Designing an antibody Fv against a Bacteroidota IPT/TIG domain-containing protein

How can a binder cover greasy side chains without stranding their charged neighbours away from water? That is the problem at this site on an IPT/TIG domain-containing protein from Bacteroidota, where leucines, an isoleucine and a methionine lie among acidic loop residues and the chain ends in arginine and tryptophan.

Target: MKKTLLLALAGIVFSCSKNDTPAPNPDPGVPGNPVTLRISSVSPEIGDPSATITITGTGFNLNAAANEVKAGNYTAAVKTASATTLVVTLPADMEGGLYDIIVKANNKVATSEDAFLCMRW

Starting Fv: VH: QVQLVQSGSEVKKPGASVKVSCKASGYTFTDYAFSWVRQAPGQGLEWMGWIQPLADLTKYGNNLQGRVTVTTDTSTATAYMEVRSLTSDDTAVYYCARGPEPFEFDGFAVWGQGTLVTVSS VL: DVVMTQSPLSLPVTLGQPASISCRSSQSLLDSDGNSYLNWFQQRPGQSPRRLIYKASNRDSGVPDRFSGSGSGTTFTLKISRVEAEDVGIYYCMQDLNLPATFGQGTKVEIK

Folding the sequences together gives this model.
Amino acid sequence: MKKTLLLALAGIVFSCSKNDTPAPNPDPGVPGNPVTLRISSVSPEIGDPSATITITGTGFNLNAAANEVKAGNYTAAVKTASATTLVVTLPADMEGGLYDIIVKANNKVATSEDAFLCMRW
Amino acid sequence: QVQLVQSGSEVKKPGASVKVSCKASGYTFTDYAFSWVRQAPGQGLEWMGWIQPLADLTKYGNNLQGRVTVTTDTSTATAYMEVRSLTSDDTAVYYCARGPEPFEFDGFAVWGQGTLVTVSS
Amino acid sequence: DVVMTQSPLSLPVTLGQPASISCRSSQSLLDSDGNSYLNWFQQRPGQSPRRLIYKASNRDSGVPDRFSGSGSGTTFTLKISRVEAEDVGIYYCMQDLNLPATFGQGTKVEIK
């Protein structure tokens, strides 16, 4: 199903931080991995199943496979990862609804409540 | 049974505003998007705009140039459409319509009865 | 915006005879799921529109089987196999693949 509406909204409304300068003081005990796991934004906030979304925050694992990302009970596939950005693809069988986005990384959990609206076409 | 019941007909002067209500019943109000469609006398259907109440997300047709606002009131399960700066060209029957399934995009499976708005000097 | 073009715009018909309405879109309405997102609506005099056909060929609940839709991509047809008196009204095609949703101009069906 096409998602023309959602692409336009995502590009305008949720502007990621333009300031993606590296954290000024990375955690010395874990190379390249910030201390605090946080989600600051999810973009786009609306999409269909199989949508690709970008999660912006801190404390993500640099290895994509070491981050677990869920929308409610649905597991998203992590495509790329940095300490501040995860790009994920939502599963094709996702039901319509409003979902929390949950990131588990480095034995910590962060939740962005009501962060993504799934619309089926 | 699913119903959309609209407010009564209105007579307005040029330059005024009109706000039409659409009271929904028989289903979970926030799960379905609403469209507003108008029909000038003897003319075809024109899509005016769309709202998804759960996300409070709106989209408008290109021909209305910012004069239209669609909103919802979740506590009363009511959708609203307002047209500002009325001219005689805005004389029409205004319909609300709901999509066919929860969290699905456009489709006009359920229609309100229509509200005649007459703009005359 | 996707432009929808109907033909004819006026269709006088004889009771009991077939009728056919064409609709063409300015862009393909075929999605990767294999469906064409083209709908047909009937508006009887003085009434709200009623959906007849969705996804090009599926009849909505309660729609008589004399109505059928066909077509894919950019070209679509609504057929009435035997016109009845209650079929008088205006028929619209509409696409809902791309926002904004857009309607054809309408085809007025009336009895000769």

All structures and outcomes here come from computer prediction, and none from an experiment. Numbering runs sequentially along each chain, without an antibody scheme. Binder residues are marked heavy or light, and all others belong to the target. Each variant is built from and compared with the template, the best design so far.

1. What does lysine in place of light Asp31, in CDR-L1, do? Prediction: The variant scores far above the starting design and becomes the template. The aspartate hydrogen-bonds to the backbone of target Lys2. In a shifted pose, the lysine forms a salt bridge with Asp48 and lies against Trp121, while heavy Trp50 gains Ile46 and light Leu97 gains Trp121. Lysine probably suits this spot because it offers a positive tip to the acid and a hydrocarbon stem to the ring.

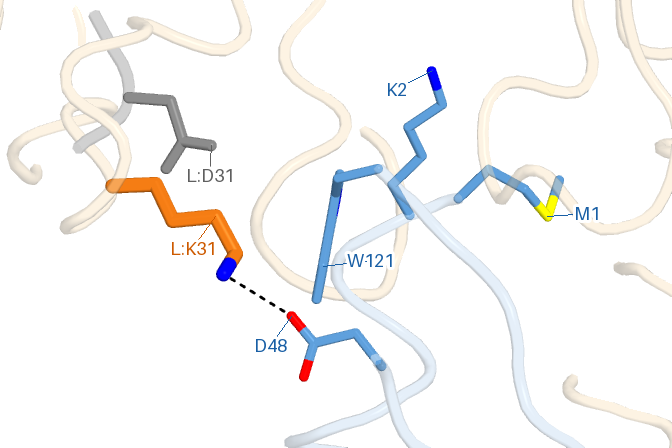
Lysine (new, orange) in place of light Asp31 (old, gray), with target Met1, Lys2, Asp48 and Trp121 in blue. The close-ups each come from a single predicted structure, whose polar contacts are dashed; the text follows the consensus of the predictions, so the two can differ.

2. How does proline in place of heavy Phe105, in CDR-H3, fare? Prediction: It scores far below the template. Phenylalanine touches target Ile46, Met119 and Trp121, and its backbone hydrogen-bonds to that of Arg120. Proline keeps only Met119 and Trp121, and the pose moves, breaking other contacts, including that of heavy Trp50 with Met119. Proline's missing amide hydrogen and smaller ring plausibly cost both backbone pairing and packing.

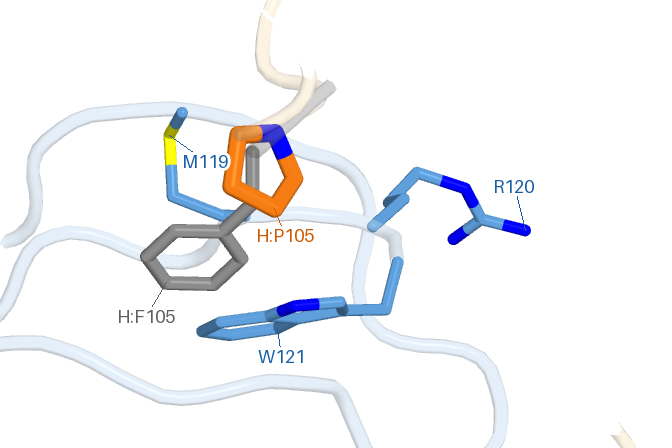
Proline in place of heavy Phe105 near target Met119, Arg120 and Trp121, with the old binder laid onto the new pose.

3. What follows from asparagine in place of heavy Leu54, in CDR-H2? Prediction: This variant scores far below the template. Leucine rests against target Leu98, whereas asparagine only grazes it in an altered pose. A short polar amide is probably a poor partner for that hydrocarbon side chain.

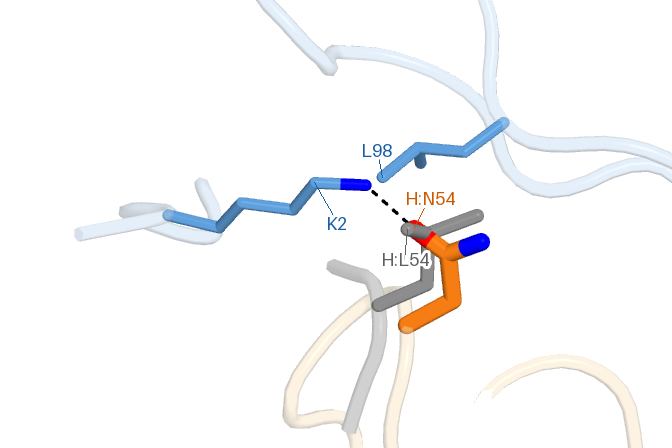
Asparagine in place of heavy Leu54, with target Lys2 and Leu98.

4. What happens with alanine in place of heavy Leu57, in CDR-H2, together with proline in place of heavy Phe105? Prediction: The pair scores below the template. Leucine contacts target Glu45, Ile46 and Leu117, while alanine scarcely reaches the last two. The pose shifts, and proline again gives up the backbone bond to Arg120. The drop is smaller than with proline alone, which suggests that the leucine's contacts are dispensable in this setting.

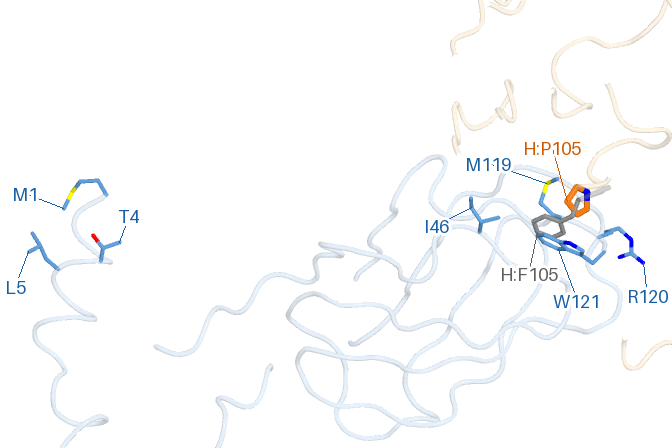
Proline in place of heavy Phe105, with target residues including Ile46, Met119, Arg120 and Trp121.

5. What comes of isoleucine in place of heavy Ala55, in CDR-H2, with histidine in place of heavy Phe103, in CDR-H3? Prediction: Together they score far below the template. The alanine sits against target Leu98 and Leu117. The phenylalanine covers Gly96, Gly97, Leu117 and Met119 and pairs with the Arg120 backbone. The variant has no reliable modelled arrangement, so its contacts are unknown. Crowding by isoleucine or the greater polarity of histidine could be responsible.

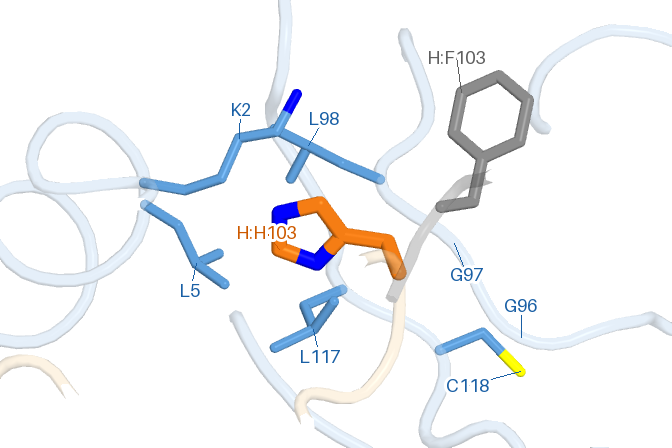
Histidine in place of heavy Phe103, with target residues including Gly96, Gly97, Leu98 and Leu117.

6. How does the design respond to tryptophan in place of heavy Ala33, in CDR-H1, and isoleucine in place of heavy Trp50, in CDR-H2? Prediction: It scores far below the template. Beforehand, the alanine just brushes target Met119 and the tryptophan presses on Ile46 and Met119. Afterwards, the binder cannot be placed with confidence. A large ring apparently cannot simply be moved between these positions, though neither substitution can be blamed alone.

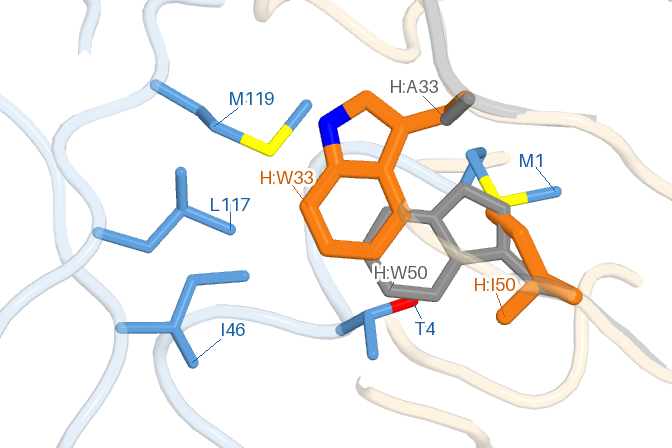
Tryptophan in place of heavy Ala33 and isoleucine in place of heavy Trp50, laid onto the earlier pose near target Ile46, Leu117 and Met119.

7. What is the effect of methionine in place of heavy Gln52, in CDR-H2? Prediction: The variant scores above the template and replaces it. Both side chains lie on target Leu117 and Met119, although the pose adjusts and heavy Glu104 loses its packing against Arg120. With the same partners before and after, the likely gain is chemical: a flexible nonpolar chain matches them better than an amide does.

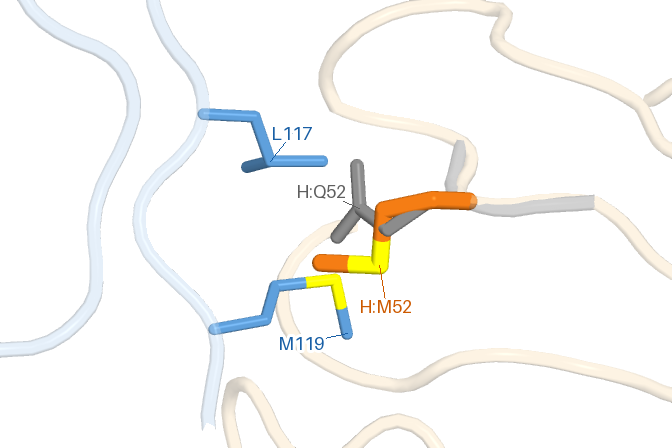
Methionine in place of heavy Gln52, with target Leu117 and Met119.

8. Where do glutamine in place of heavy Phe103 and lysine in place of heavy Glu104 leave the design? Prediction: It scores far below the template. The phenylalanine lies over target Gly96, Gly97 and Leu117 and bonds to the Arg120 backbone, while the glutamate only skims Met119 and Arg120. No trustworthy pose emerges for the variant. Losing the flat ring may hurt, as may putting a positive charge near Arg120, but the effects cannot be separated.

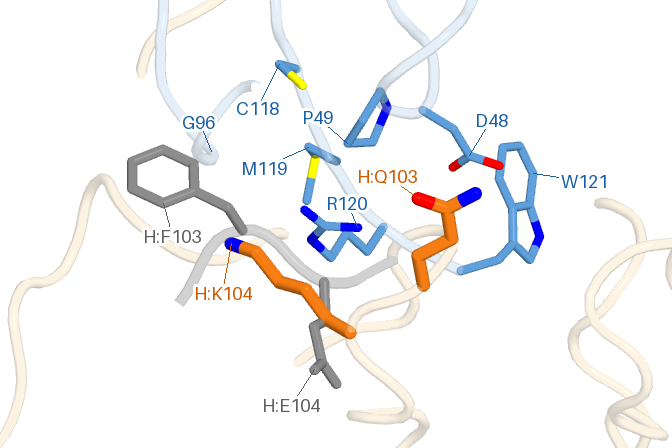
Glutamine in place of heavy Phe103 and lysine in place of heavy Glu104, laid onto the earlier pose near target Gly96, Met119 and Arg120.

9. What about phenylalanine in place of heavy Leu54, plus isoleucine in place of light Lys55, in CDR-L2? Prediction: This combination scores far below the template. The ring keeps target Leu98 and adds Leu117, but in the shifted pose heavy Met52 loses Leu117, heavy Ala55 loses Leu98 and heavy Leu57 loses Glu45. Isoleucine cannot make the lysine's hydrogen bond to the Trp121 backbone and finds no lasting contact. Either substitution could contribute.

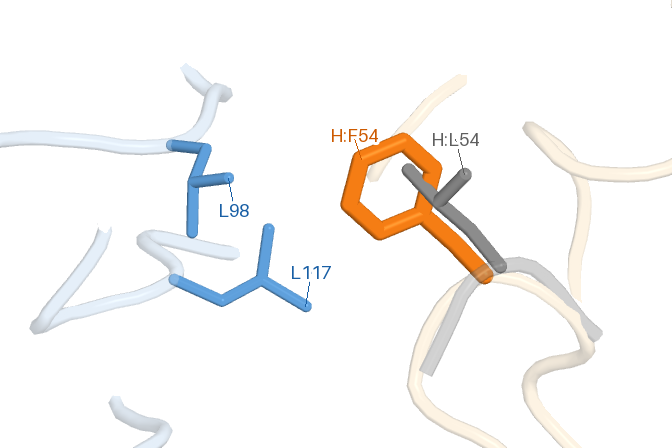
Phenylalanine in place of heavy Leu54 near target Leu98 and Leu117, with the old binder laid onto the new pose.

10. How does tyrosine in place of heavy Trp50 compare? Prediction: Tyrosine scores far below the template. Tryptophan spans target Ile46 and Met119, and with tyrosine no dependable complex is modelled. An aromatic ring alone seems insufficient, so the breadth or shape of the indole may be what matters.

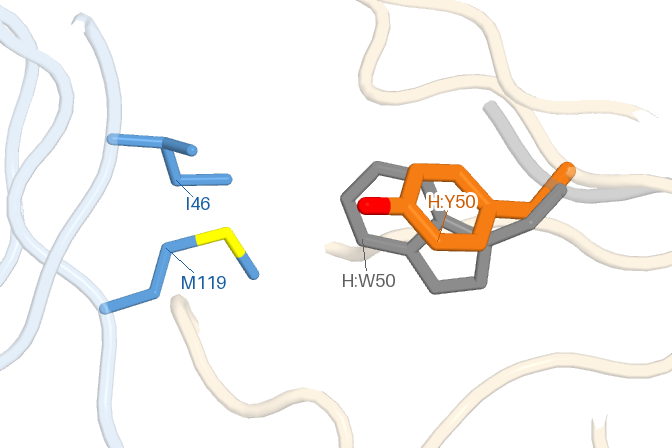
Tyrosine in place of heavy Trp50, laid onto the earlier pose beside target Ile46 and Met119.

11. What does threonine in place of heavy Ala33 do? Prediction: The result scores far below the template. Either residue makes only glancing contact with target Met119. With threonine, however, heavy Trp50 and heavy Met52 both lose their packing on Met119, though heavy Glu104 regains Arg120. The branched side chain may act indirectly, by nudging its neighbours out of position.

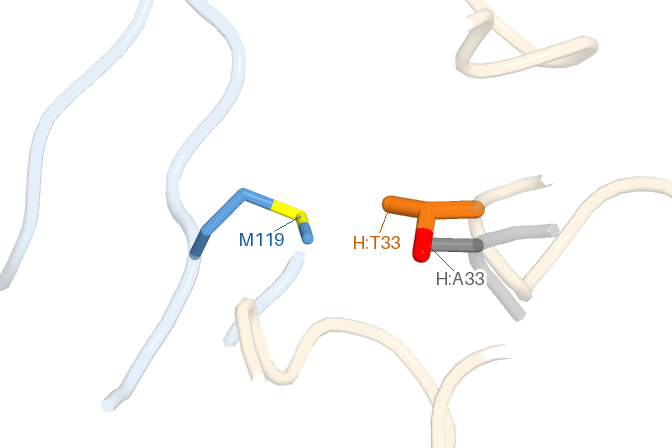
Threonine in place of heavy Ala33, with target Met119.

12. How does phenylalanine in place of heavy Leu54 fare on its own? Prediction: It scores below the template. The ring again adds target Leu117 to Leu98, and the same CDR-H2 neighbours lose contacts as in variant 9, so its bulk seems to displace the loop. The steeper fall of variant 9 suggests a separate cost for replacing light Lys55, perhaps through the lost hydrogen bond.

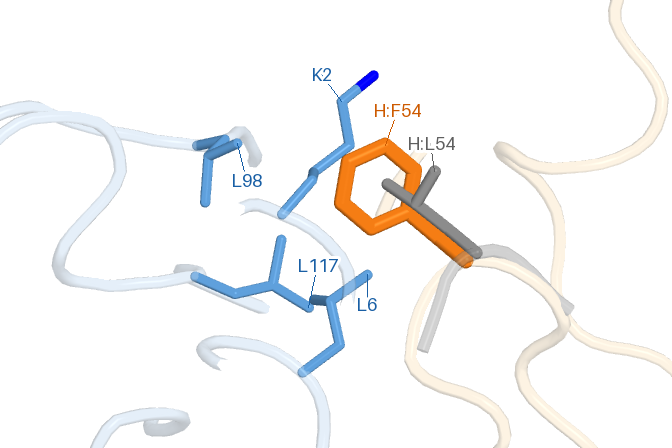
Phenylalanine in place of heavy Leu54 near target Lys2, Leu6, Leu98 and Leu117, with the old binder laid onto the new pose.

13. What results from asparagine in place of heavy Met52? Prediction: The variant scores far below the template. Methionine reaches both target Leu117 and Met119, but asparagine reaches only Leu117. Since glutamine also spans the pair, length appears to matter here along with nonpolar character.

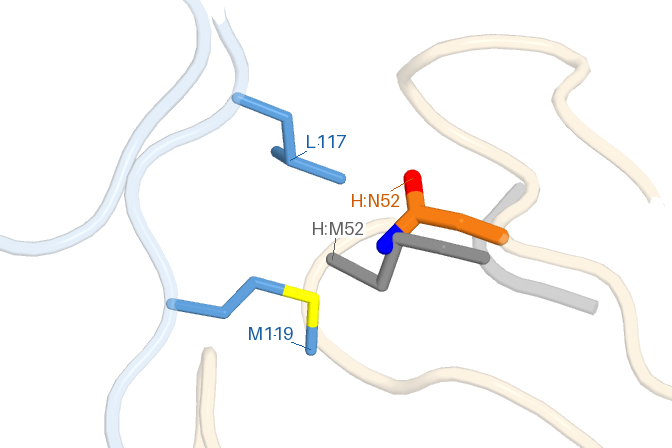
Asparagine in place of heavy Met52, with target Leu117 and Met119.

14. What happens with tryptophan in place of heavy Met52? Prediction: This too scores far below the template. Methionine's fit against target Leu117 and Met119 gives way to a pose too uncertain to interpret. Presumably the rigid indole is too large for a space that accepts slender chains.

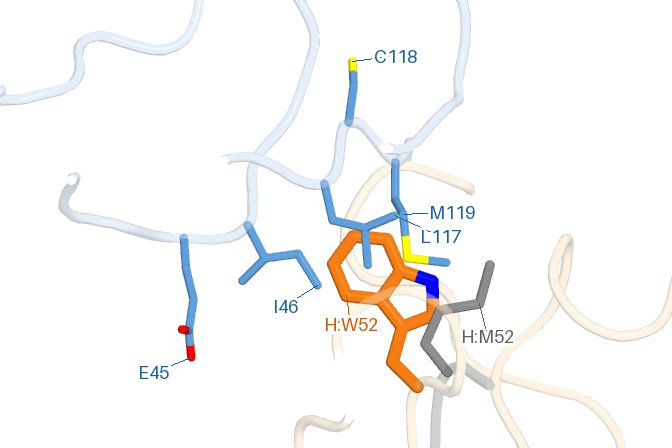
Tryptophan in place of heavy Met52, laid onto the earlier pose near target Ile46, Leu117 and Met119.

15. What is the effect of tryptophan in place of heavy Ala55? Prediction: The design scores far below the template. Tryptophan retains alanine's contacts with target Leu98 and Leu117 and adds Glu45 and Ile46, while the pose moves and heavy Leu57 loses Glu45. The contacts alone do not explain the drop. One possibility is that the ring covers the acid without balancing its charge.

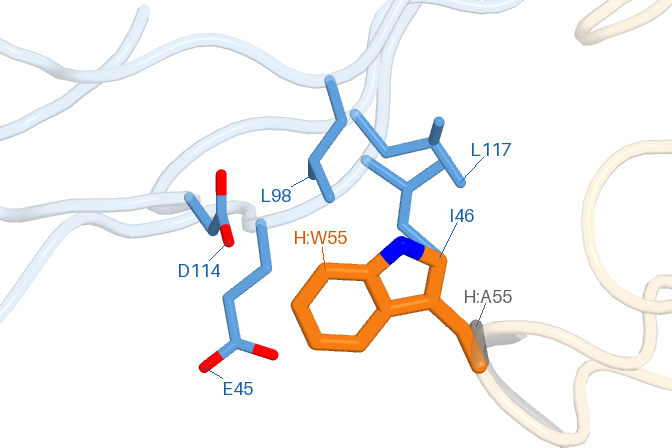
Tryptophan in place of heavy Ala55 near target Glu45, Ile46, Leu98 and Leu117, with the old binder laid onto the new pose.

16. What comes of lysine in place of heavy Ala55 with glycine in place of heavy Leu57? Prediction: The pair scores above the template, and both substitutions are carried forward. Where alanine meets target Leu98 and Leu117, lysine runs along Glu45, Ile46, Ala115 and Leu117, forming a salt bridge with Glu45 and a hydrogen bond to the Asp114 backbone. Glycine all but gives up the leucine's contacts with Glu45 and Ile46, and heavy Leu54 slides from Leu98 to Leu117 as the pose changes. Glycine may make room for lysine to pair with the acid, but neither is tested alone.

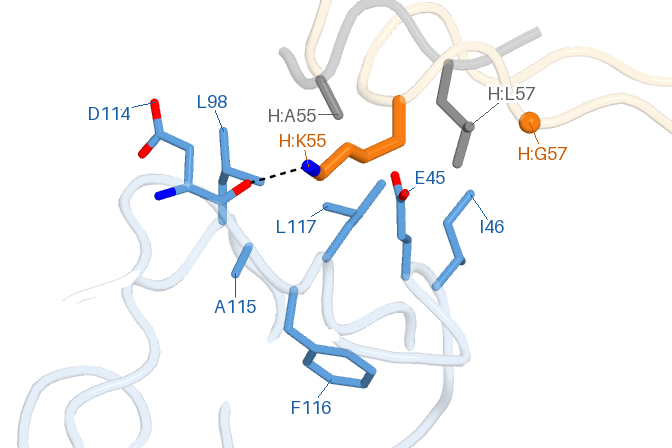
Lysine in place of heavy Ala55 and glycine in place of heavy Leu57, with target residues including Glu45, Ile46, Asp114, Ala115 and Leu117.

17. What does valine in place of light Ala101, in CDR-L3, do? Prediction: It scores about level with the template, which is retained. Neither side chain keeps a steady contact with the target, which probably explains the indifference. The pose shifts and heavy Phe105 picks up target Asp48, to no clear benefit.

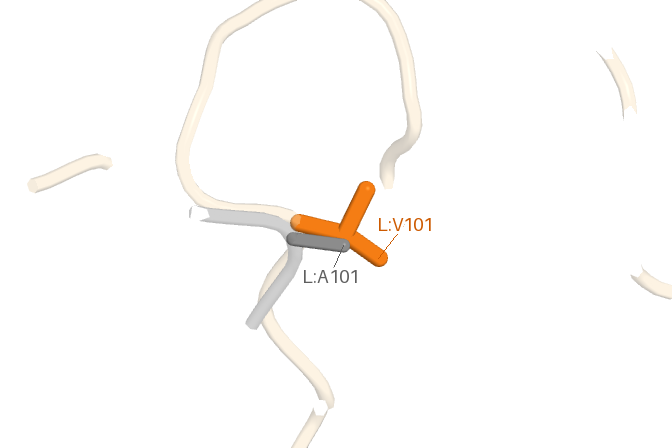
Valine in place of light Ala101, with no target residue near enough to draw.

The best design overall is variant 16: VH: QVQLVQSGSEVKKPGASVKVSCKASGYTFTDYAFSWVRQAPGQGLEWMGWIMPLKDGTKYGNNLQGRVTVTTDTSTATAYMEVRSLTSDDTAVYYCARGPEPFEFDGFAVWGQGTLVTVSS VL: DVVMTQSPLSLPVTLGQPASISCRSSQSLLKSDGNSYLNWFQQRPGQSPRRLIYKASNRDSGVPDRFSGSGSGTTFTLKISRVEAEDVGIYYCMQDLNLPATFGQGTKVEIK

It scores far above the start and has a confidently predicted interface. It carries lysine in place of light Asp31, methionine in place of heavy Gln52, lysine in place of heavy Ala55 and glycine in place of heavy Leu57.

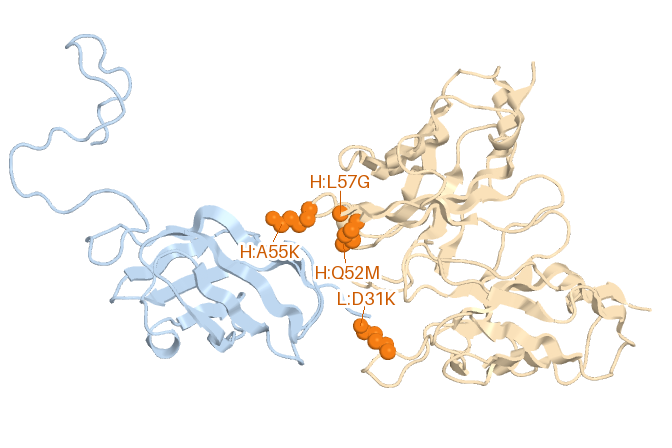
The final complex, with the target pale blue, the binder pale orange and side chains that differ from the start as orange spheres.

What, then, does this target want? Over target Leu117 and Met119, the predictions favor nonpolar side chains of the proper size: broad heavy Trp50, slender heavy Met52 and aliphatic heavy Leu54, with small heavy Ala33 nearby. They also favor keeping heavy Phe103 and heavy Phe105, which supply rings for packing and backbone bonds to Arg120, although heavy Phe103 is only ever changed alongside another residue.

Around that centre, the predictions favor lysines. Heavy Lys55, accompanied by heavy Gly57, pairs with target Glu45, and light Lys55 bonds to the Trp121 backbone. Light Lys31 joins light Tyr37 and light Leu97 against Trp121, though its earlier salt bridge to Asp48 is absent from the final model.

The changes to avoid, for predicted binding, are short polar residues at heavy 52 and 54, bulky rings at heavy 52, 54 and 55, a smaller ring at heavy 50, a larger residue at heavy 33 and proline at heavy 105. A side chain that touches more of the target can still score lower when its neighbours lose their own contacts.